Nanobody variants against a Sesamum DUF4219 domain-containing protein

Target, the DUF4219 domain-containing protein from Sesamum: MSSLAKQISVPIFSGQNYDYWAIKMKTYFQSHKLWEIVEEGVTLPEDSSTSSSAEKGKLENKKAKDSEALYYIQTAVADHIFSRISVATSAKEAWNILQKEYQGSAKVRIIKLQTLRSDFEK

Starting nanobody, numbered sequentially along the chain: EVQLVESGGGLVQPGGSLTLSCAASGSTISGDNLAWYRQAPGKKRELVAGIFSNGRTLYADSVKGRFTISRDNAKNSVYLQMNSLRAEDTAVYYCAVFKRGEVLTPHWGQGTLVTVSS

Structure prediction before any mutation:
């Protein structure tokens, strides 16, 4: 079980090949039992005053997993990509920003290329 | 291979302060991302704080405003300043290095025990 996960490496995402990076990153999260928190997020009930001690403990465990997953997403991207997700306060939010910005769109790739040219000239 | 040695743990009263140190040898860590994790008895290891090679930091919600991670690349070291300590901060604290090119595959230290008790 763990030996296959040790052989999987996640490349640094620098703005190209998002789908490939996302597959490898998702696989890493699944092997570390973090994908659920990235996909579903942490849902805070409005009526937390009625939560039991067990429910509060489960919520704190989910918050800890979320912090870990967010750190891993931030670690697995290049610095110029990090600036785009730095507003995110959850792993789900960071993941969704990357997906929306980079998944599949030729228009998104054109905008990114124009941004890189501007940064280079500065 | 990088070797990590944590120090600075001990017994401290609630509300007190403690500074943890982690010295690396065998490899420079200036280009790497670093973190502190902790593990209380019977619990899973959890991320406490991270610091990127460019100096940016990330904190778990439970320690924000109380703990500060820092790095000293010249001393090949990472630190955790812990203030306003609480009983729930009692744990073994581990230093971790995420080596460039080994993203998400940390190297661990042996740990240092922090006990917060009156």
């Amino acid at each position: 079980m763990s030996s296959l996960a040790k052989q999987i490496s996640v490349p640094i995402f620098s703005g190209q090949n998002y789908d490939y990076w996302a597959i490898k990153m998702k696989t890493y999260f699944q092997s570390h039992k973090l994908w659920e928190i990235v996909e579903e997020g942490v849902t805070l009930p409005e009526d937390s005053s009625t939560s039991s001690s067990a429910e509060k403990g489960k919520l704190e465990n989910k918050k800890a997993k979320d912090s870990e997953a967010l750190y891993y997403i931030q670690t697995a991207v290049a610095d110029h990509i990090f600036s785009r997700i730095s507003v995110a306060t959850s792993a789900k939010e960071a993941w969704n920003i990357l997906q929306k910005e980079y998944q599949g769109s030729a228009k998104v790739r054109i905008i990114k290329l124009q941004t890189l040219r501007s940064d280079f000239e500065k | 291979e990088v070797q990590l040695v944590e120090s600075g743990g001990g017994l401290v009263q609630p509300g007190g302060s403690l500074t943890l140190s982690c010295a690396a040898s065998g490899s420079t860590i200036s280009g790497d991302n670093l973190a502190w994790y902790r593990q209380a008895p019977g619990k899973k290891r959890e991320l406490v704080a991270g610091i990127f090679s460019n100096g940016r930091t990330l904190y778990a919600d439970s320690v924000k405003g109380r703990f500060t991670i820092s790095r000293d690349n010249a001393k090949n070291s990472v630190y955790l300043q812990m203030n306003s300590l609480r009983a729930e901060d009692t744990a073994v604290y581990y230093c971790a290095v995420f080596k460039r090119g080994e993203v998400l595959t940390p190297h661990w230290g042996q740990g240092t025990l922090v006990t917060v008790s009156s």

All structures and changes in binding were computed with a model that scores predicted interfaces, and none was measured.

1. The nanobody mutation Leu104→Asp, in CDR3, greatly reduced predicted binding relative to the starting design. Leucine had rested against target Val10, Met25, Tyr28, Tyr72 and Thr75, with a backbone hydrogen bond to Tyr28. The aspartate variant could not be placed on the target with confidence. A short, charged side chain probably suited this largely nonpolar patch poorly, since burying a carboxylate strips away its water.

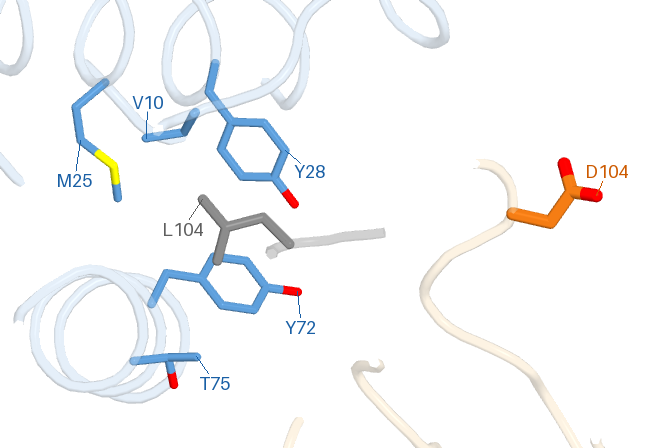
Leu104→Asp laid onto the earlier pose, with the old side chain in gray, the new one in orange, and target Val10, Met25, Tyr28, Tyr72 and Thr75 in blue. Throughout, dashed lines are the polar contacts of just the one model drawn; the description keeps to bonds found in a majority of the models.

2. Ile51→Val/Leu104→Arg was inferior to the starting design by the score. Binder Ile51, in CDR2, had only grazed target Tyr71, whereas Leu104 had made extensive nonpolar contacts, and the variant had no reliable pose. The charge at 104 was the likelier cause, although the two mutations were not separated.

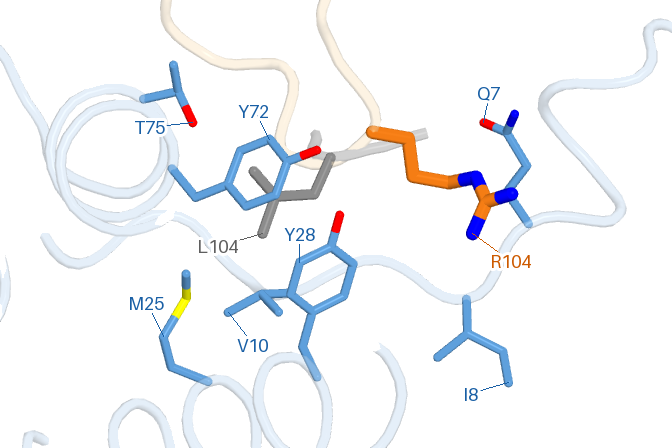
Leu104→Arg with target residues including Val10, Met25, Tyr28 and Tyr72.

3. Gly50→Phe/Val103→Met was predicted to bind much more weakly. Binder Gly50, in CDR2, had lain just within reach of target Tyr71, and Val103, in CDR3, had leaned on target Ile12 and Ala76. No dependable pose emerged. Both replacements were larger, so crowding at either site was plausible. The starting sequence remained the working design.

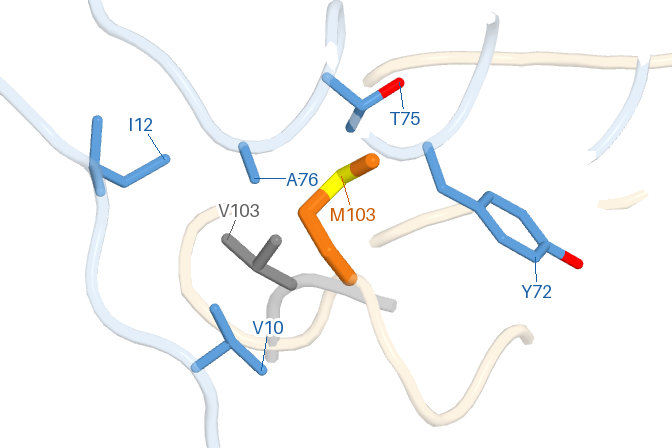
Val103→Met laid onto the earlier pose, with target Val10, Ile12, Tyr72, Thr75 and Ala76.

4. Arg56→Ser, in CDR2, greatly improved predicted binding, and the variant became the working design. Both arginine and serine lay against target Phe82, so the contacts did not explain the difference. One possibility was that a small, neutral side chain was easier to accommodate beside the aromatic ring than a long, flexible one.

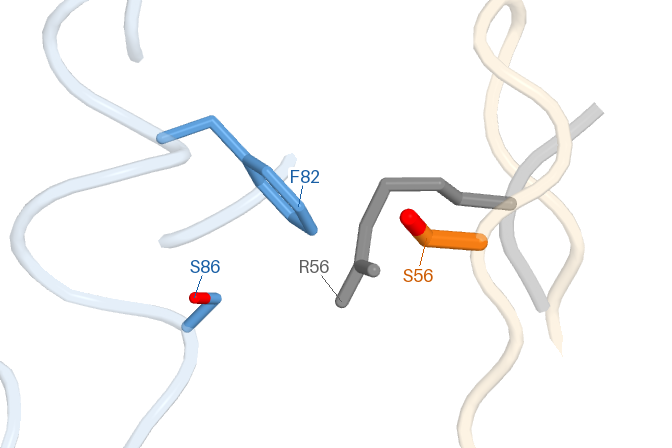
Arg56→Ser beside target Phe82 and Ser86.

5. Ser53→Thr/Val103→Tyr was predicted to bind more tightly, and both mutations were carried forward. In CDR2, Ser53 had made no lasting contact, and threonine only brushed target Asp79. Position 103 exchanged target Ile12 and Ala76 for the loop residues Ser9, Val10 and Pro11. Nearby, binder Arg100 gained a hydrogen bond to the backbone of target Val77 and a salt bridge with target Asp79, while binder Glu102 paired backbone to backbone with target Ile12. Binder Tyr37 lost its hydrogen bond to target Tyr72, and binder Leu104 lost its contact with target Met25 and its hydrogen bond to target Tyr28. CDR3 appeared to have settled differently along the target loop, but neither mutation could be credited alone.

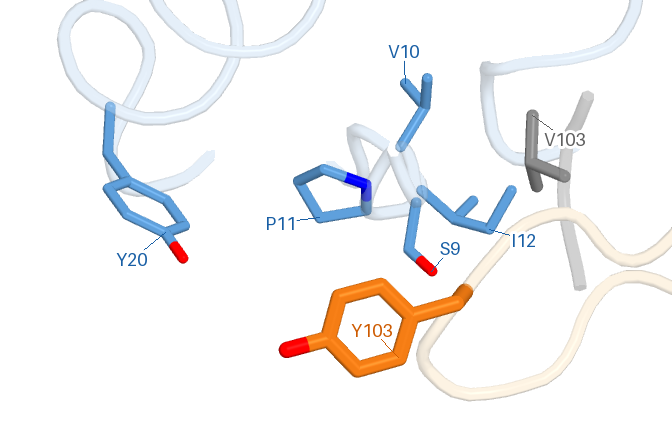
Val103→Tyr, with the old binder laid onto the new pose, beside target Ser9, Val10, Pro11, Ile12 and Tyr20.

6. Pro106→Thr, in CDR3, was superior by the score and joined the working design. Neither residue touched the target consistently, so the contacts offered no explanation. Replacing proline frees the backbone and restores an amide hydrogen, which may have helped CDR3 adopt its bound shape.

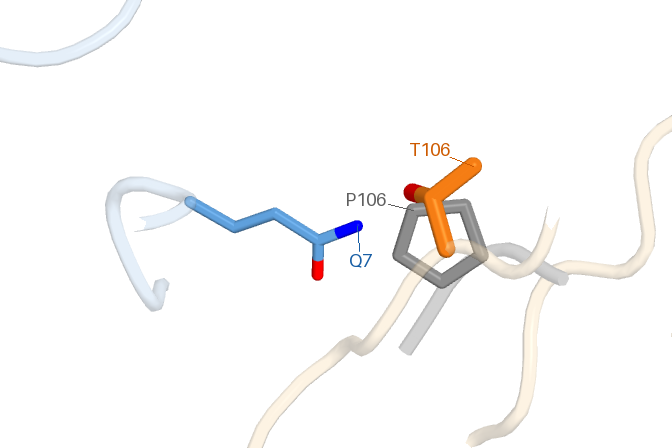
Pro106→Thr with target Gln7.

7. With Gly50→Ala, predicted binding was sharply reduced. The added methyl group pressed on target Tyr71, which glycine had only skimmed. CDR3 contacts also shifted: binder Leu104 left target Val10 and Tyr72 for packing and a backbone hydrogen bond with target Ile8, and binder Thr106 paired with the backbone of target Lys6. The absence of a side chain at 50 probably left room for target Tyr71, so that even a methyl group disturbed the fit.

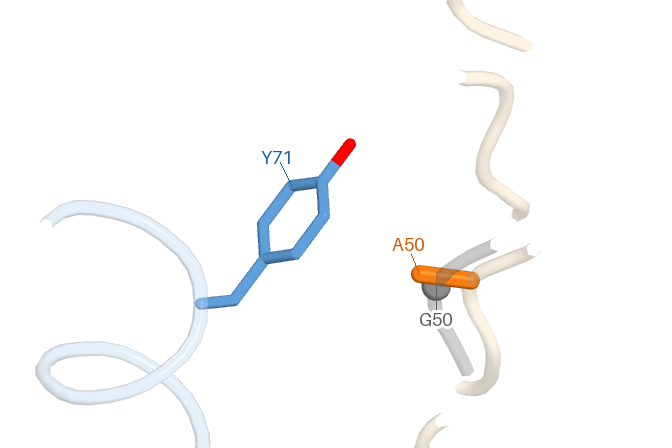
Gly50→Ala next to target Tyr71.

8. Leu104→Asp, now made in the updated working design, was far inferior by the score. Here leucine had nestled among target Val10, Ile12, Tyr72, Thr75 and Ala76, its backbone hydrogen-bonded to that of Val10. As in variant 1, aspartate yielded no trustworthy pose. Some of the neighbors had changed, but the site apparently still called for a nonpolar side chain.

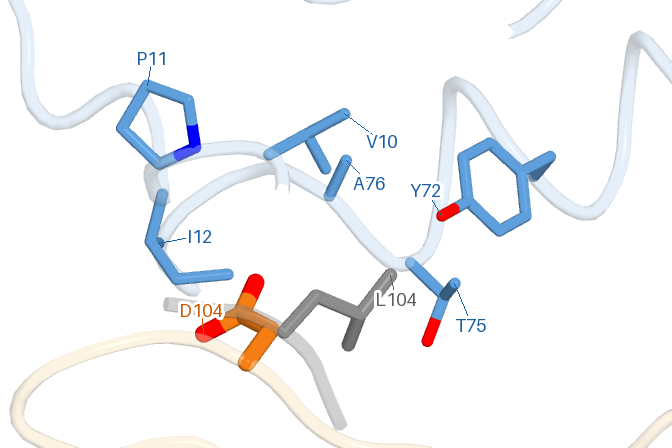
Leu104→Asp laid onto the earlier pose, with target Val10, Pro11, Ile12, Tyr72, Thr75 and Ala76.

9. The CDR2 pair Gly50→Phe/Ile51→Val was predicted to bind far more weakly. Both original residues had made only glancing contact with target Tyr71, and the variant could not be positioned reliably. Given the alanine result, a phenyl ring at 50 probably crowded that tyrosine, though a contribution from binder Val51 could not be excluded.

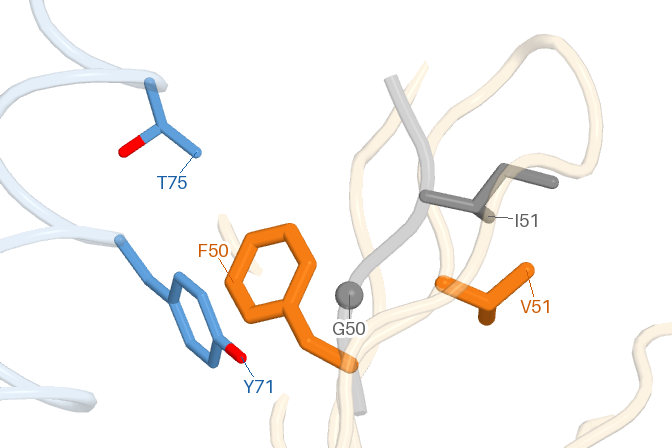
Gly50→Phe/Ile51→Val with target Tyr71 and Thr75.

10. Tyr103→Glu left predicted binding essentially unchanged, and the working design kept tyrosine. Glutamate stayed against target Ser9 and Val10, gave up Pro11 and added a hydrogen bond to Ser9. The new bond may have offset the lost packing. An aromatic ring did not appear essential here, and the tolerance for charge suggested a more exposed site than neighboring position 104.

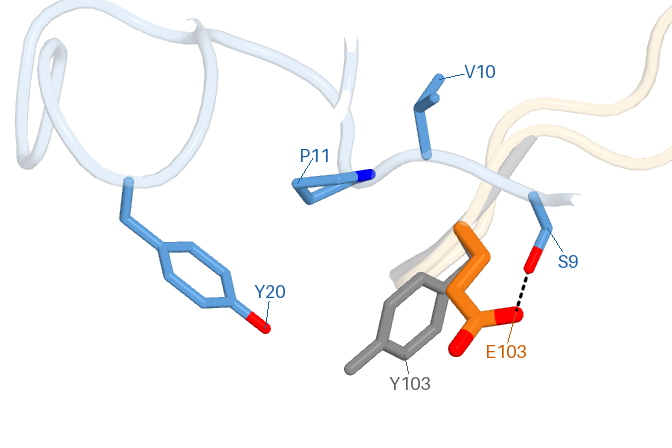
Tyr103→Glu with target Ser9, Val10, Pro11 and Tyr20.

11. Leu58→Gln, in CDR2, strongly reduced predicted binding. Leucine had covered Leu70 and Tyr71 on a target helix. Glutamine kept the Tyr71 contact and hydrogen-bonded to the backbone of target Ser67, but lost Leu70. Elsewhere, binder Tyr37 gained contact with target Glu68, while binder Leu47 and Tyr103 parted from target Ser67 and Ser9, respectively. The added hydrogen bond apparently did not repay the loss of hydrophobic packing.

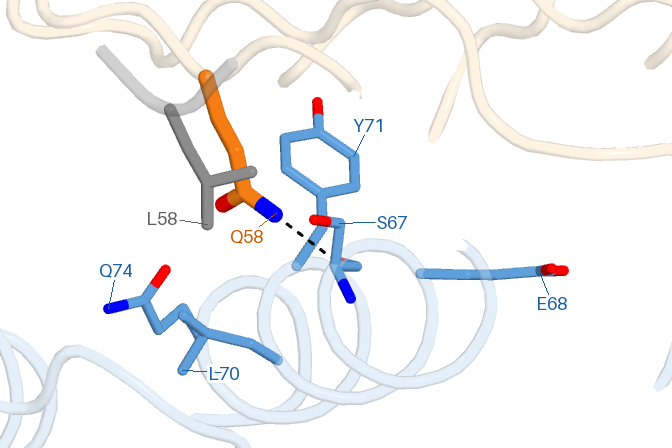
Leu58→Gln with target Ser67, Glu68, Leu70, Tyr71 and Gln74.

12. Leu58→Phe/Thr106→Pro was markedly inferior to the working design by the score. Phenylalanine met target Ser67 and Tyr71 instead of Leu70 and Tyr71, and position 106 still had no stable contact. Binder Tyr37 regained its hydrogen bond to target Tyr72, and binder Leu104 again reached target Met25 and Tyr28. However, the salt bridge from binder Asp61 to target Lys63 disappeared, as did the packing of binder Leu47 and Arg100 against target Ser67 and Ile12, respectively. Restoring proline undid the favorable mutation of variant 6, so the loss could not be assigned to phenylalanine alone.

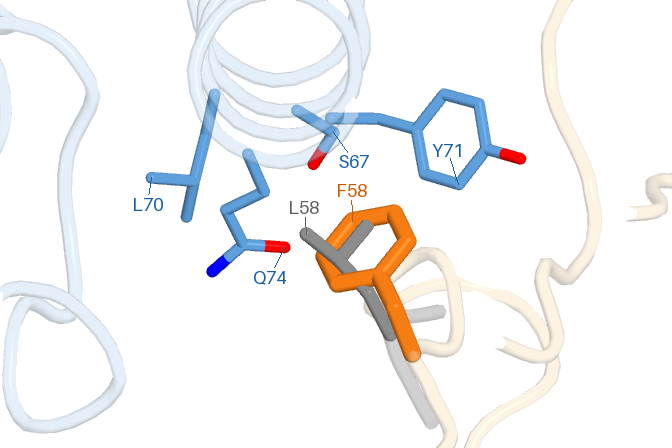
Leu58→Phe with target Ser67, Leu70, Tyr71 and Gln74.

13. For Phe52→Leu/Leu104→Phe, the prediction was much weaker binding. In CDR2, Leu52 retained the contacts with target Tyr71, Gln74 and Phe82. Binder Phe104 kept most of leucine's contacts but traded target Tyr72 for Tyr28. Binder Tyr37 gained a hydrogen bond to target Tyr72 and binder Ser56 settled against target Phe82, while binder Asp61 lost target Lys63 and binder Arg100 lost target Ile12. A smaller surface at 52 or a bulkier, rigid ring at 104 may have spoiled the fit despite the similar partners, but their effects were not separated.

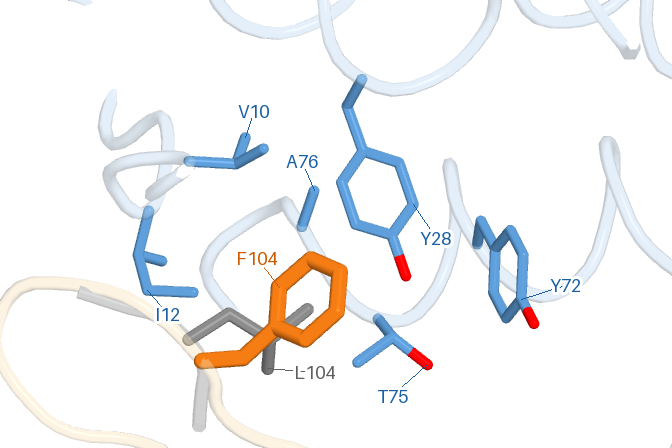
Leu104→Phe among target Val10, Ile12, Tyr28, Tyr72, Thr75 and Ala76.

14. Ser56→Arg/Thr106→Val was about level with the working design by the score and was not kept. Arginine lay against target Phe82 and Ser86, where serine in the working design had only brushed Phe82. Valine formed a backbone-to-backbone hydrogen bond with target Gln7. Binder Glu1 gained packing and a salt bridge with target Lys6, and binder Tyr103 exchanged target Ser9 for Ile8. These additions may have offset the cost of arginine implied by variant 4, or that cost may have been smaller in this background.

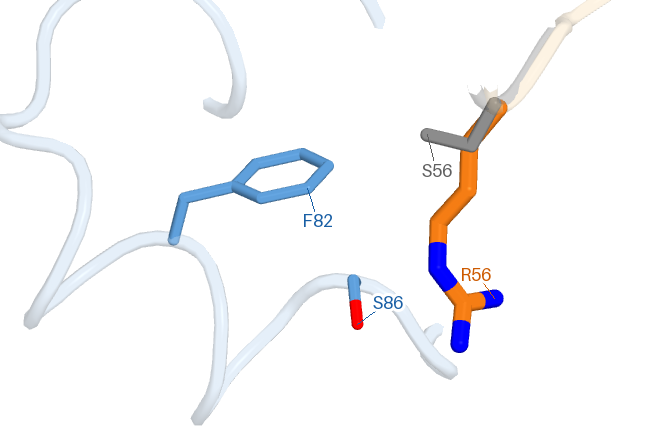
Ser56→Arg beside target Phe82 and Ser86.

15. After Phe98→Met, in CDR3, predicted binding was about the same, and phenylalanine was retained. Methionine preserved the contacts with target Tyr71 and Thr75 but not the one with Tyr72. A flexible hydrophobic side chain seemed able to stand in for the ring against this helix.

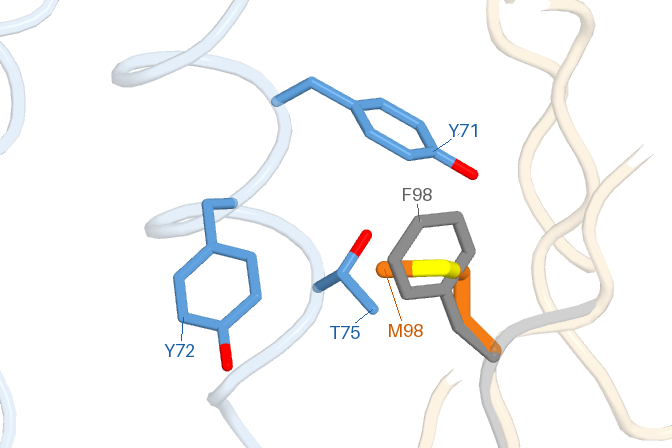
Phe98→Met with target Tyr71, Tyr72 and Thr75.

16. Leu104→His was predicted to bind much more weakly. Histidine kept only target Ile12 and Thr75, losing Val10, Tyr72, Ala76 and the backbone hydrogen bond to Val10. Binder Arg100 also lost its contact with target Ile12 and its hydrogen bond to target Val77, and binder Glu102 no longer paired with the target backbone. The polar ring probably filled the site poorly, loosening the adjoining stretch of CDR3.

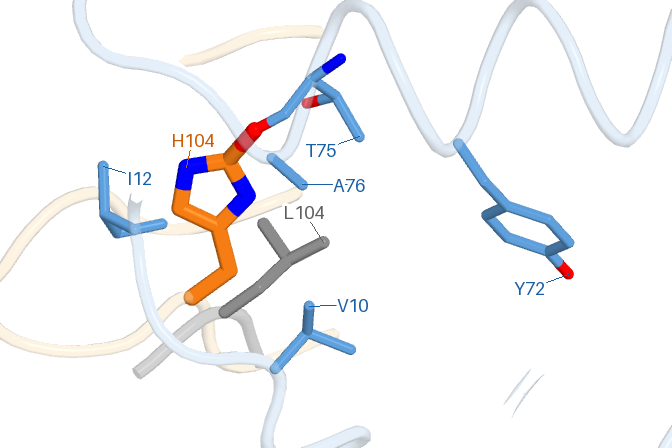
Leu104→His among target Val10, Ile12, Tyr72, Thr75 and Ala76.

17. Asn33→Tyr, in CDR1, was far inferior by the score. Asparagine had lightly touched target Tyr71, Gln74 and Thr75. Tyrosine rested on target Thr75 and hydrogen-bonded to target Asp79, but the salt bridge between binder Asp61 and target Lys63 was lost. The local contacts did not account for so large a drop, though the bigger side chain may have shifted how the nanobody sat.

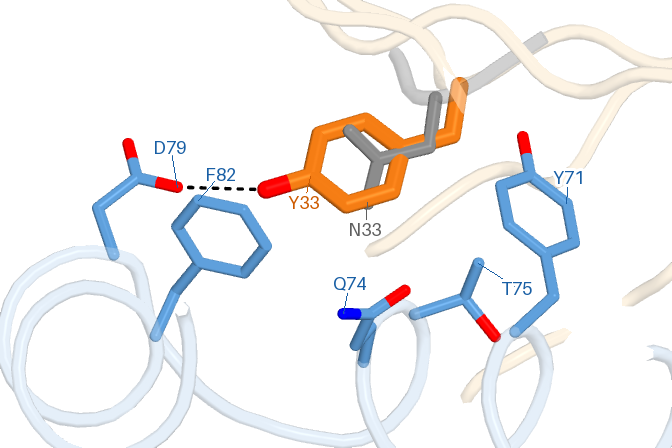
Asn33→Tyr with target Tyr71, Gln74, Thr75, Asp79 and Phe82.

18. Gly50→Tyr reduced predicted binding severely. Glycine had sat at the edge of target Tyr71, and with tyrosine in its place the model found no convincing arrangement of the complex. This agreed with the alanine and phenylalanine variants and again suggested a lack of room.

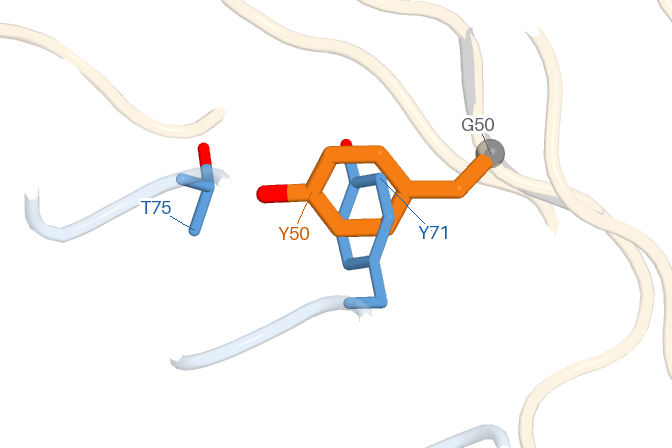
Gly50→Tyr laid onto the earlier pose, with target Tyr71 and Thr75.

19. Ser56→Asp made no appreciable difference to predicted binding and was not carried forward. Like serine, aspartate only grazed target Phe82, and binder Tyr37 picked up a contact with target Glu68. A short side chain at this lightly engaged position could apparently carry a negative charge at little cost.

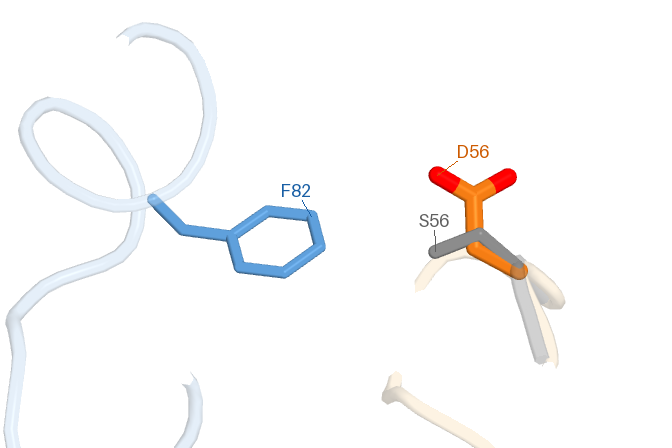
Ser56→Asp beside target Phe82.

The best design overall was variant 6, which carried Ser53→Thr/Arg56→Ser/Val103→Tyr/Pro106→Thr. It was predicted to bind far more tightly than the starting design, and its interface was modelled with confidence.

Final sequence: EVQLVESGGGLVQPGGSLTLSCAASGSTISGDNLAWYRQAPGKKRELVAGIFTNGSTLYADSVKGRFTISRDNAKNSVYLQMNSLRAEDTAVYYCAVFKRGEYLTTHWGQGTLVTVSS

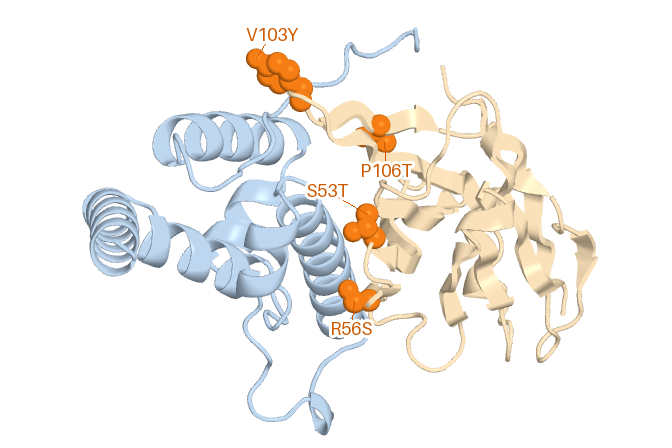
The whole final complex, with the target in pale blue, the binder in pale orange and the side chains that differ from the start as orange spheres.

The predictions favored a binder that held both the target helix around Tyr71 and the target loop from Ser9 to Ile12. Binder Ala35, Leu47, Phe52, Leu58 and Phe98 surrounded target Tyr71 with nonpolar surface, and the backbone of binder Leu34 hydrogen-bonded to it. Binder Leu104 bridged helix and loop, while Glu102 and Leu104 paired with the loop's backbone. Salt bridges from binder Asp61 and Arg100 to target Lys63 and Asp79, respectively, completed the interface, although neither was tested directly.

In the binder, the clearest predicted preferences were for glycine at 50 and leucine at 58 and 104. Serine or aspartate served at 56, phenylalanine or methionine at 98, and tyrosine or glutamate at 103, while threonine was preferred to proline at 106. The predictions argued against adding a side chain at 50, polar or charged residues at 104, glutamine at 58 and tyrosine at 33, even when the replacement made a new contact. Arginine at 56 was disfavored in the starting background, and the evidence against leucine at 52 and phenylalanine at 58 or 104 came only from paired mutations.